Target, 2-amino-4-hydroxy-6-hydroxymethyldihydropteridine pyrophosphokinase from Pseudomonadota: MSNALIAYIGIGANLGDARANVAEAVLRLGRMPDSAVEKVSSLYRTAPIDSSGDDYINAVVRIVTGLEAHALLAALHRIEAEHGRERPYRNAPRTLDLDLLLYDGQQIGTPLLQVPHPRLQQRAFVLVPLLELAPRIDIPGLGPARQFSAAVADQAISKIT

Starting binder, a nanobody (VHH): QVQLQESGGGLVQPGGSLRLSCIASGRDFSTFNMGWFRQVPGKERTFVSGISASGDTIYYVNSVKGRFTISRDRAKNTVYLQMNSLKPEDTAVYYCAARDPEENYFYWGQGTQVTVSS

The site combined a target helix bearing His70, Leu73, Ala74 and His77 with a neighboring segment comprising Thr110, Pro111 and Leu112. Binder residues Phe37, Phe47 and Phe106 gathered around target Leu112, while the binder's CDR3 loop reached toward a charged area that included target Glu80 and Arg87.

All structures and binding effects described here were computed rather than measured. Residues are numbered sequentially along each chain, not by an antibody scheme. Each mutation was made in the working design, meaning the best binder up to that point.

## Trial 1: tyrosine 105 to arginine

Tyr105, in the binder's CDR3, lay against target Arg87. With arginine in its place, predicted affinity rose sharply, and the variant became the working design. Arg105 rested against target Arg94, and binder Arg99 gained packing against target Leu112. A flexible, polar side chain may have suited this charged area better than tyrosine, but the new contacts, which brought like charges together, did not readily explain so large a gain.

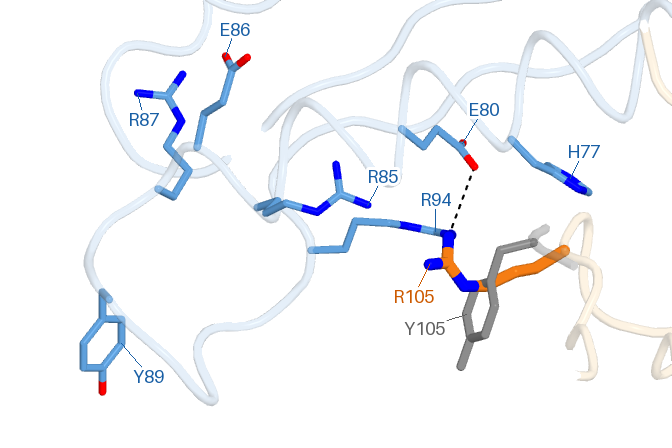
Tyrosine 105 to arginine near target Glu80, Arg87 and Arg94, with the old side chain in gray, the new one in orange and target residues in blue. These views use one predicted model apiece and draw its polar contacts as dashes; only those that persist from model to model count as bonds in the text.

## Trial 2: phenylalanine 106 to leucine

Phe106 of CDR3 contacted target Leu73, His77 and Leu112, and its backbone was hydrogen-bonded to His77. Leucine produced a large rise in predicted affinity and was carried forward with Arg105.

Leu106 touched the same residues without the backbone bond. Binder Tyr59 now reached target Pro111, and binder Arg99 bonded to that proline's backbone and met target Leu113, although binder Asn104 lost its hydrogen bond to target Asp99. The smaller aliphatic side chain probably fitted this largely nonpolar patch better, letting its neighbors settle against the target.

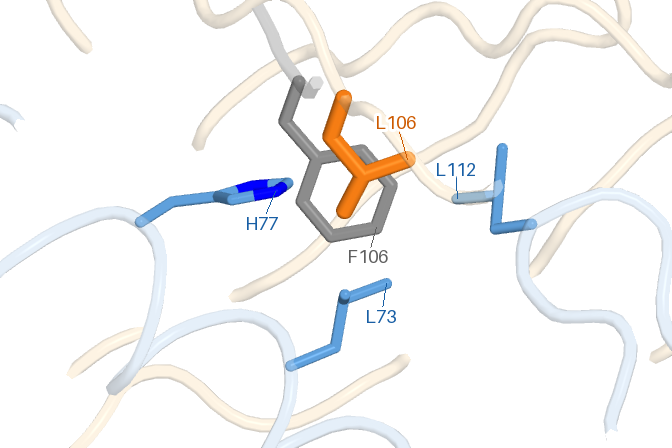
Phenylalanine 106 to leucine, with target Leu73, His77 and Leu112.

## Trial 3: arginine 99 to tyrosine

In the working design, CDR3 residue Arg99 hydrogen-bonded to the backbone of target Pro111 and ran along Leu112, Leu113 and Gln114. Predicted affinity fell steeply with tyrosine, so arginine stayed. Tyr99 retained only the Leu112 contact. Farther away, binder Phe37, Glu44 and Glu102 lost interactions with target Ala74, Ala75 and Arg119, respectively. A rigid ring apparently could not reproduce the reach and hydrogen bonding of arginine.

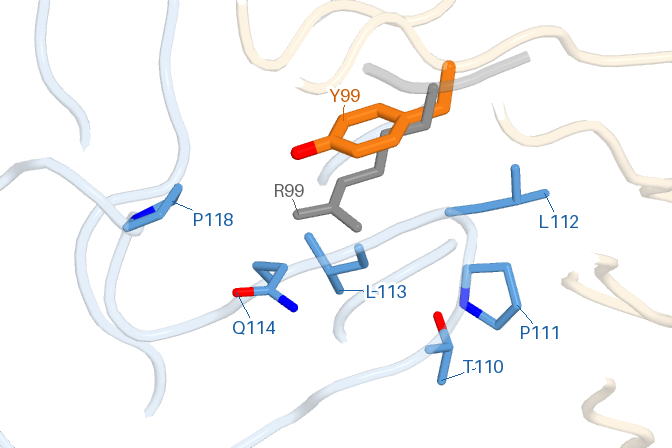
Arginine 99 to tyrosine, beside target Pro111, Leu112, Leu113 and Gln114.

## Trial 4: asparagine 104 to leucine

Asn104 in CDR3 formed hydrogen bonds to the backbone of target Leu100 and Gln114 and touched His117. Substituting leucine left predicted affinity about the same, and the mutation was not kept. Leu104 lay against target Pro118 and Arg119 instead. Binder Glu102 traded its salt bridge with Arg119 for a backbone hydrogen bond, and binder Arg99 lost its hold on target Pro111 and Leu113. New packing may have offset the lost polar interactions.

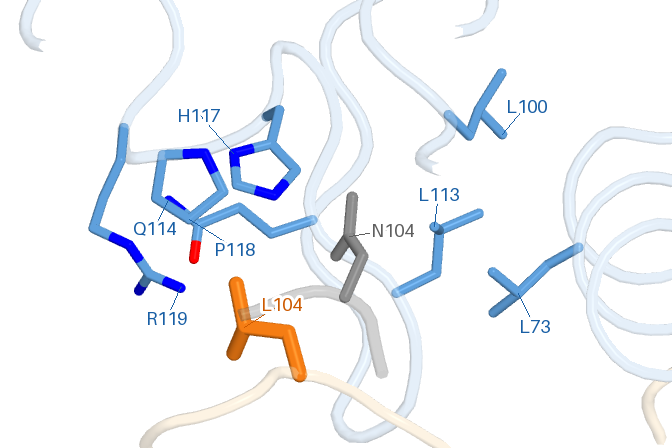
Asparagine 104 to leucine, with target Leu100, Gln114, His117, Pro118 and Arg119.

## Trial 5: threonine 57 to glutamate

Thr57 of CDR2 only grazed target Pro111. Glutamate made no appreciable difference to predicted affinity and was not adopted. Its contact with the proline was equally slight, suggesting that this position was too peripheral for the added charge to matter.

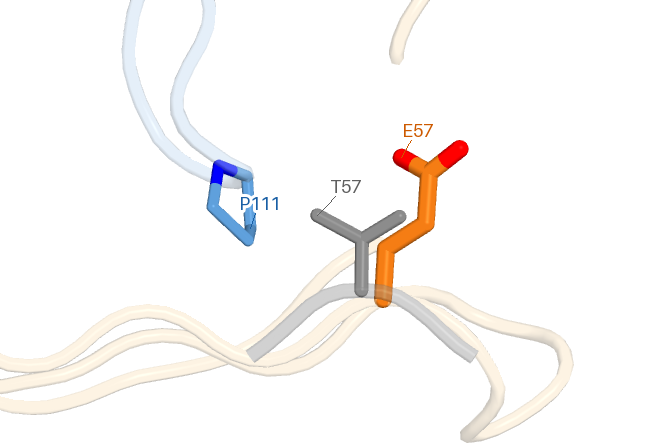
Threonine 57 to glutamate, near target Pro111.

## Trial 6: serine 52 to glycine

Ser52, also in CDR2, made marginal contact with target Pro111. When it was reduced to glycine, predicted affinity held steady, and the working design kept serine. Gly52 remained just within reach of the proline, so the hydroxyl group had probably contributed little.

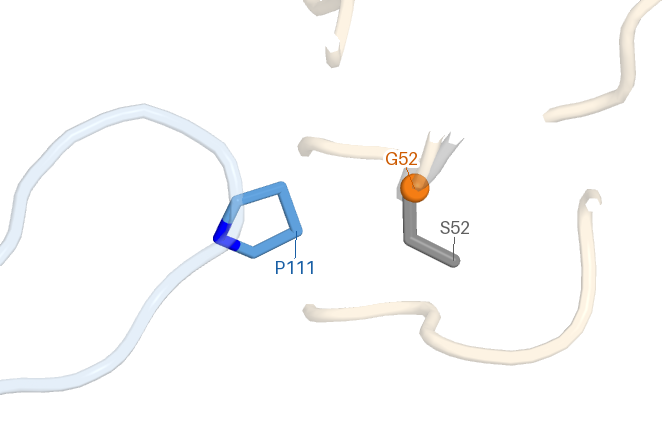
Serine 52 to glycine, near target Pro111.

## Trial 7: glycine 35 to asparagine

Gly35 in CDR1 was in faint contact with target Leu112. Asparagine caused a large fall in predicted affinity and was discarded. The variant could not be placed reliably on the target, leaving its contacts unknown. One possibility is that the added side chain crowded the binder residues surrounding Leu112.

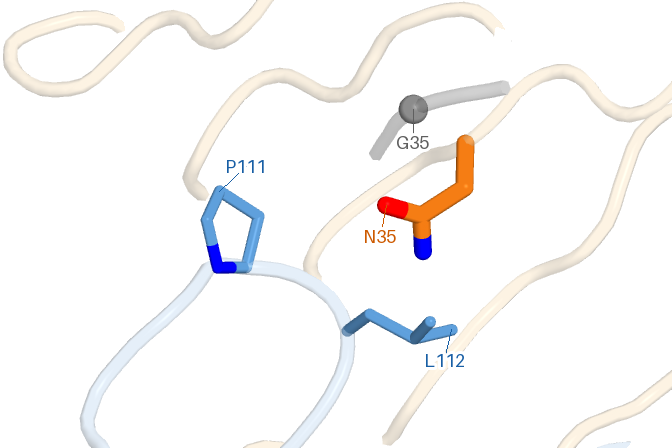
Glycine 35 to asparagine, with target Pro111 and Leu112.

## Trial 8: glycine 50 to arginine

Gly50 of CDR2 lightly brushed target Pro111. Predicted affinity fell far below that of the working design when arginine was introduced, and glycine was retained. No dependable model of the complex emerged. A long, charged side chain may have had no room where the target's proline approached the binder.

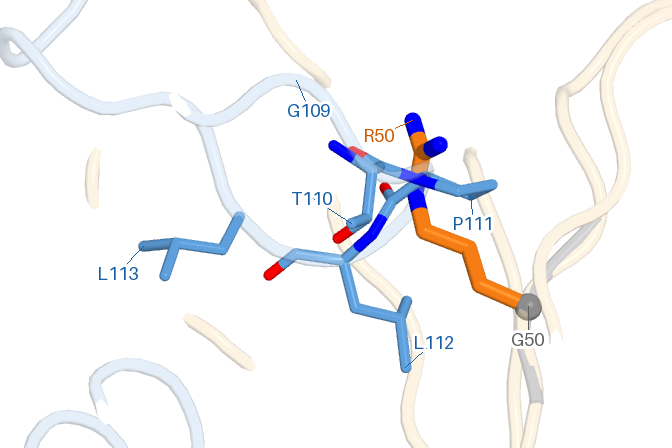
Glycine 50 to arginine, superimposed on the earlier design's pose, with target Thr110, Pro111 and Leu112.

## Trial 9: arginine 105 to histidine

As modelled in the working design at this stage, binder Arg105 formed salt bridges with target Glu80 and Asp97 while still lying against the like-charged Arg94. With histidine, predicted affinity was essentially unchanged, and arginine stayed. His105 only skimmed target His77 and Glu80. The salt bridges thus seemed dispensable, perhaps because their loss was balanced by relief from the repulsion with Arg94.

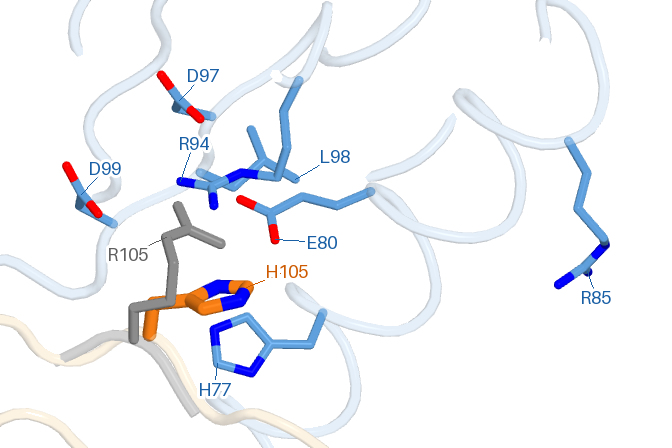
Arginine 105 to histidine, among target His77, Glu80, Arg94 and Asp97.

## Trial 10: glycine 50 to tyrosine

Binder Gly50, at the fringe of target Pro111, was next replaced with tyrosine. The result was a steep fall in predicted affinity, and the mutation was dropped. Again, the binding arrangement was too uncertain to interpret. Since an aromatic and a charged residue fared alike, bulk or the loss of glycine's backbone freedom was a likelier cause than charge.

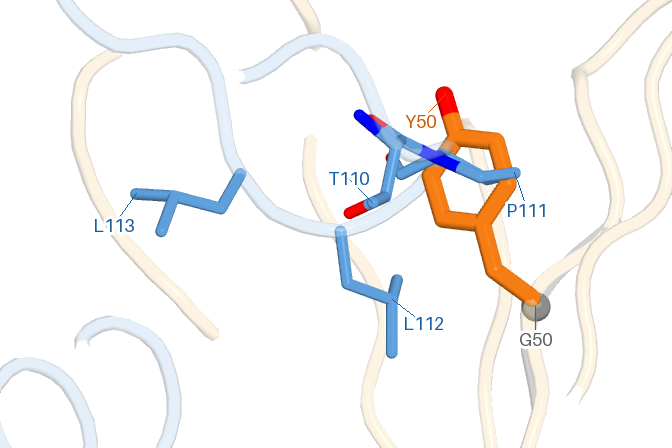
Glycine 50 to tyrosine, superimposed on the earlier design's pose, with target Thr110, Pro111, Leu112 and Leu113.

## Trial 11: arginine 105 to asparagine

This mutation shortened the CDR3 side chain that paired with target Glu80 and Asp97 and leaned on Arg94. Predicted affinity fell, so Arg105 remained. Asn105 scarcely reached Arg94, and the binder shifted on the target. Binder Phe37 and Glu44 left target Ala74 and Ala75, while binder Arg99 moved its hydrogen bond from the backbone of target Pro111 to that of Leu112.

New hydrogen bonds from binder Asn104 and Leu106 to target Asp99 and His77 did not compensate. Because histidine had given up the same salt bridges without penalty, the shift was the more plausible cause.

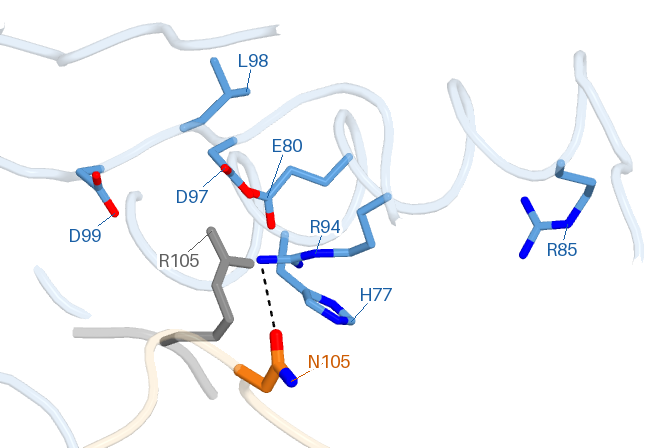
Arginine 105 to asparagine, among target Glu80, Arg94 and Asp97.

## Trial 12: tyrosine 59 to arginine

Tyr59 in CDR2 rested on target Thr110 and Pro111. Predicted affinity stayed roughly level with arginine, which was not carried forward. Arg59 covered the same residues, and binder Thr57 made fuller contact with Pro111. The aliphatic portion of arginine probably stood in for the ring.

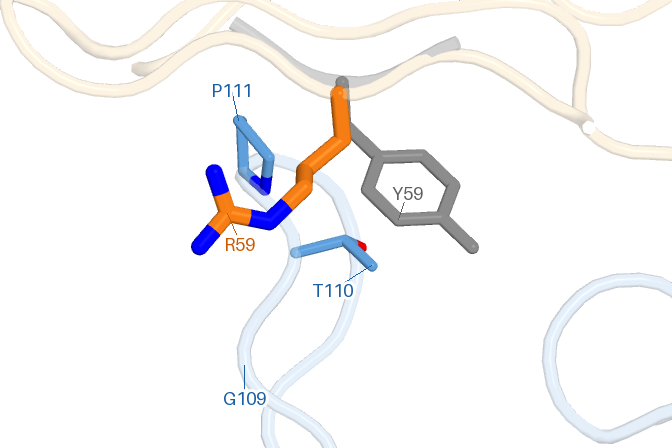
Tyrosine 59 to arginine, beside target Gly109, Thr110 and Pro111.

## Trial 13: arginine 99 to leucine

Binder Arg99, bonded to the backbone of target Pro111 and in contact with Leu112 through Gln114, was changed to leucine. A fall in predicted affinity followed, and the working design was left as it was. Leu99 touched only Leu112. Binder Phe37, Glu44 and Tyr59 lost packing, although binder Asn104 gained a hydrogen bond to target Asp99. As with tyrosine, contact with Leu112 alone appeared insufficient to replace a long hydrogen-bond donor.

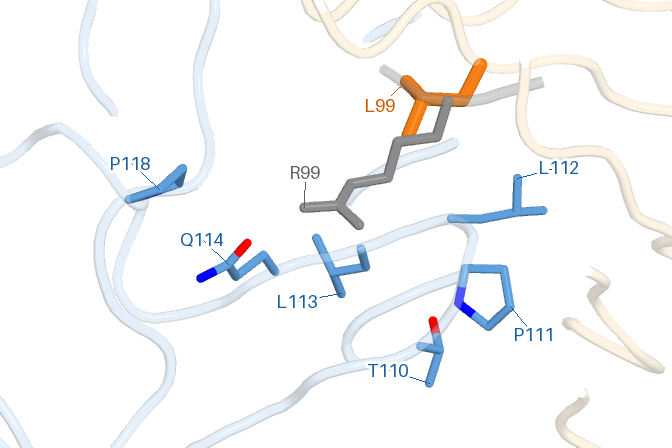
Arginine 99 to leucine, beside target Pro111, Leu112, Leu113 and Gln114.

## Trial 14: leucine 106 to isoleucine

Leu106 of CDR3 sat among target Leu73, His77 and Leu112. Its isomer gave about the same predicted affinity, and leucine was kept. Ile106 held on to Leu73 and His77 but not Leu112, and binder Asn104 lost contact with target His117. The patch seemed to tolerate different branching at the same nonpolar volume.

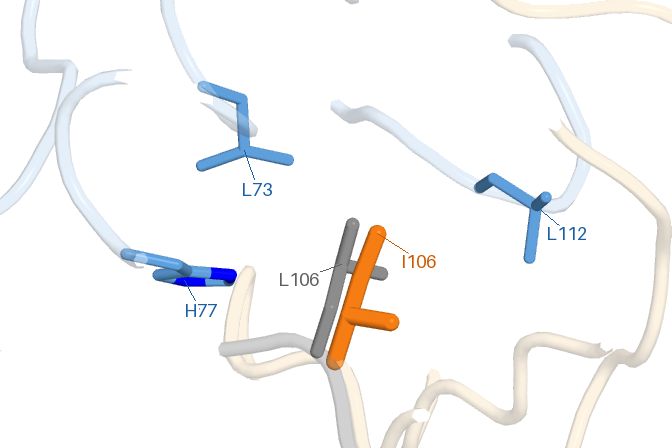
Leucine 106 to isoleucine, with target Leu73, His77 and Leu112.

## Trial 15: leucine 106 to valine

The same binder leucine, lodged against target Leu73, His77 and Leu112, was then changed to valine. Predicted affinity fell, and the variant was set aside. Val106 reached only His77. Binder Phe37 and Tyr59 parted from target Ala74 and Pro111, and the salt bridge from binder Glu102 to target Arg119 disappeared. Valine was probably too small for a space in which phenylalanine had been too bulky.

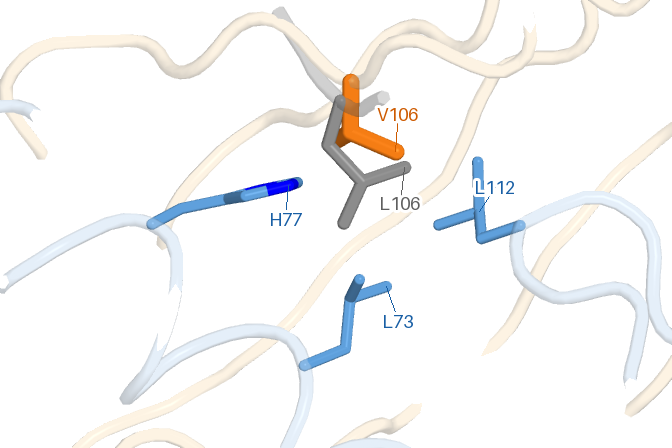
Leucine 106 to valine, with target Leu73, His77 and Leu112.

## Trial 16: asparagine 104 to proline

Binder Asn104 engaged the target backbone at Leu100 and Gln114 and lay against His117. With proline, predicted affinity fell, so asparagine stayed. Pro104 kept the His117 contact without the hydrogen bonds. Binder Arg99 released target Pro111 and Leu113, and binder Glu103 lost its salt bridge with target Arg123. Leucine had been tolerated without asparagine's hydrogen bonds, so proline may have constrained the loop or offered too little packing in return.

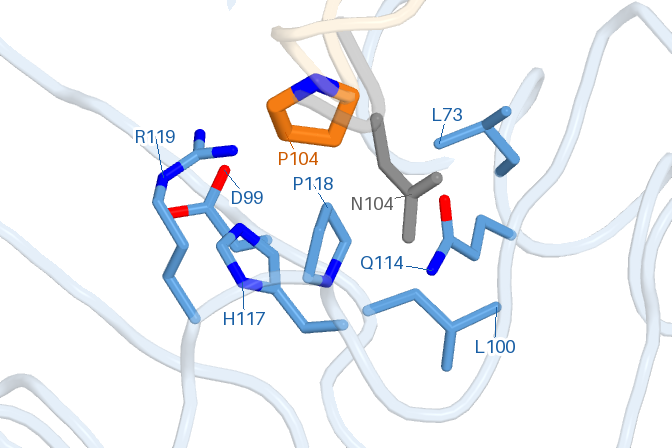
Asparagine 104 to proline, with target Leu100, Gln114 and His117.

## Trial 17: glutamate 102 to tyrosine

Glu102 in CDR3 formed a salt bridge with target Arg119. Predicted affinity hardly moved with tyrosine, and glutamate was retained. Tyr102 packed against the same arginine, while binder Asn104 gained contact with target Leu113. Aromatic packing plausibly made up for the lost charge pair.

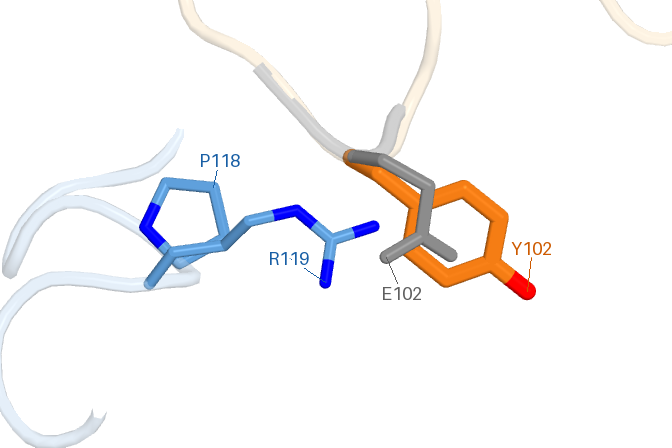
Glutamate 102 to tyrosine, near target Pro118 and Arg119.

## The final design and the target's preferences

The best design carried tyrosine 105 to arginine and phenylalanine 106 to leucine. Its predicted affinity was far above that of the starting nanobody, and its interface was modelled with confidence.

Final sequence: QVQLQESGGGLVQPGGSLRLSCIASGRDFSTFNMGWFRQVPGKERTFVSGISASGDTIYYVNSVKGRFTISRDRAKNTVYLQMNSLKPEDTAVYYCAARDPEENRLYWGQGTQVTVSS

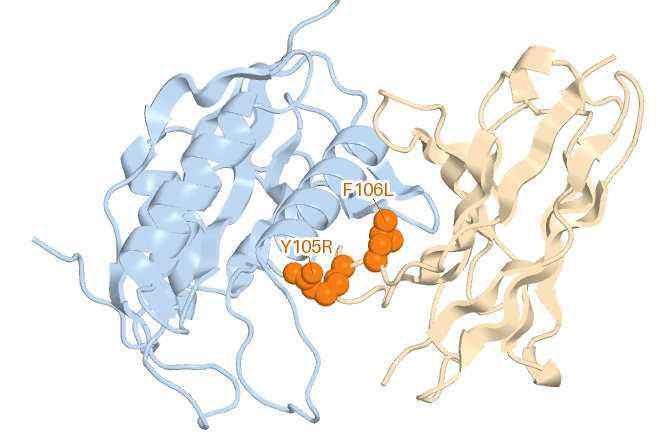
The whole final complex, with the target in pale blue, the binder in pale orange and the mutated side chains Arg105 and Leu106 as orange spheres.

The predictions favored a closely fitted nonpolar core around target Leu112 and the adjacent helix. Binder position 106 did best with leucine or isoleucine, ahead of the larger phenylalanine and the smaller valine. Binder position 99 favored arginine, which could both follow the target chain and bond to its backbone at Pro111. In the binder's framework, Phe37, Phe47 and Trp108 lined the helix and Glu44 paired with target Arg78, while Asn33 of CDR1 bonded to the backbone of target Pro111. None of these supporting residues was varied.

Around that core, the predictions allowed more freedom. Binder position 105 favored arginine or histidine over tyrosine or asparagine. Binder Glu102 and Glu103 paired with target Arg119 and Arg123, though tyrosine served about as well at 102, as did leucine at 104 and arginine at 59. The mutations tried at binder positions 52 and 57 had little effect.

The predictions argued against replacing the binder's glycines at 35 and 50 with larger residues, placing proline at 104, giving up arginine at 99, or departing from a leucine-sized aliphatic side chain at 106.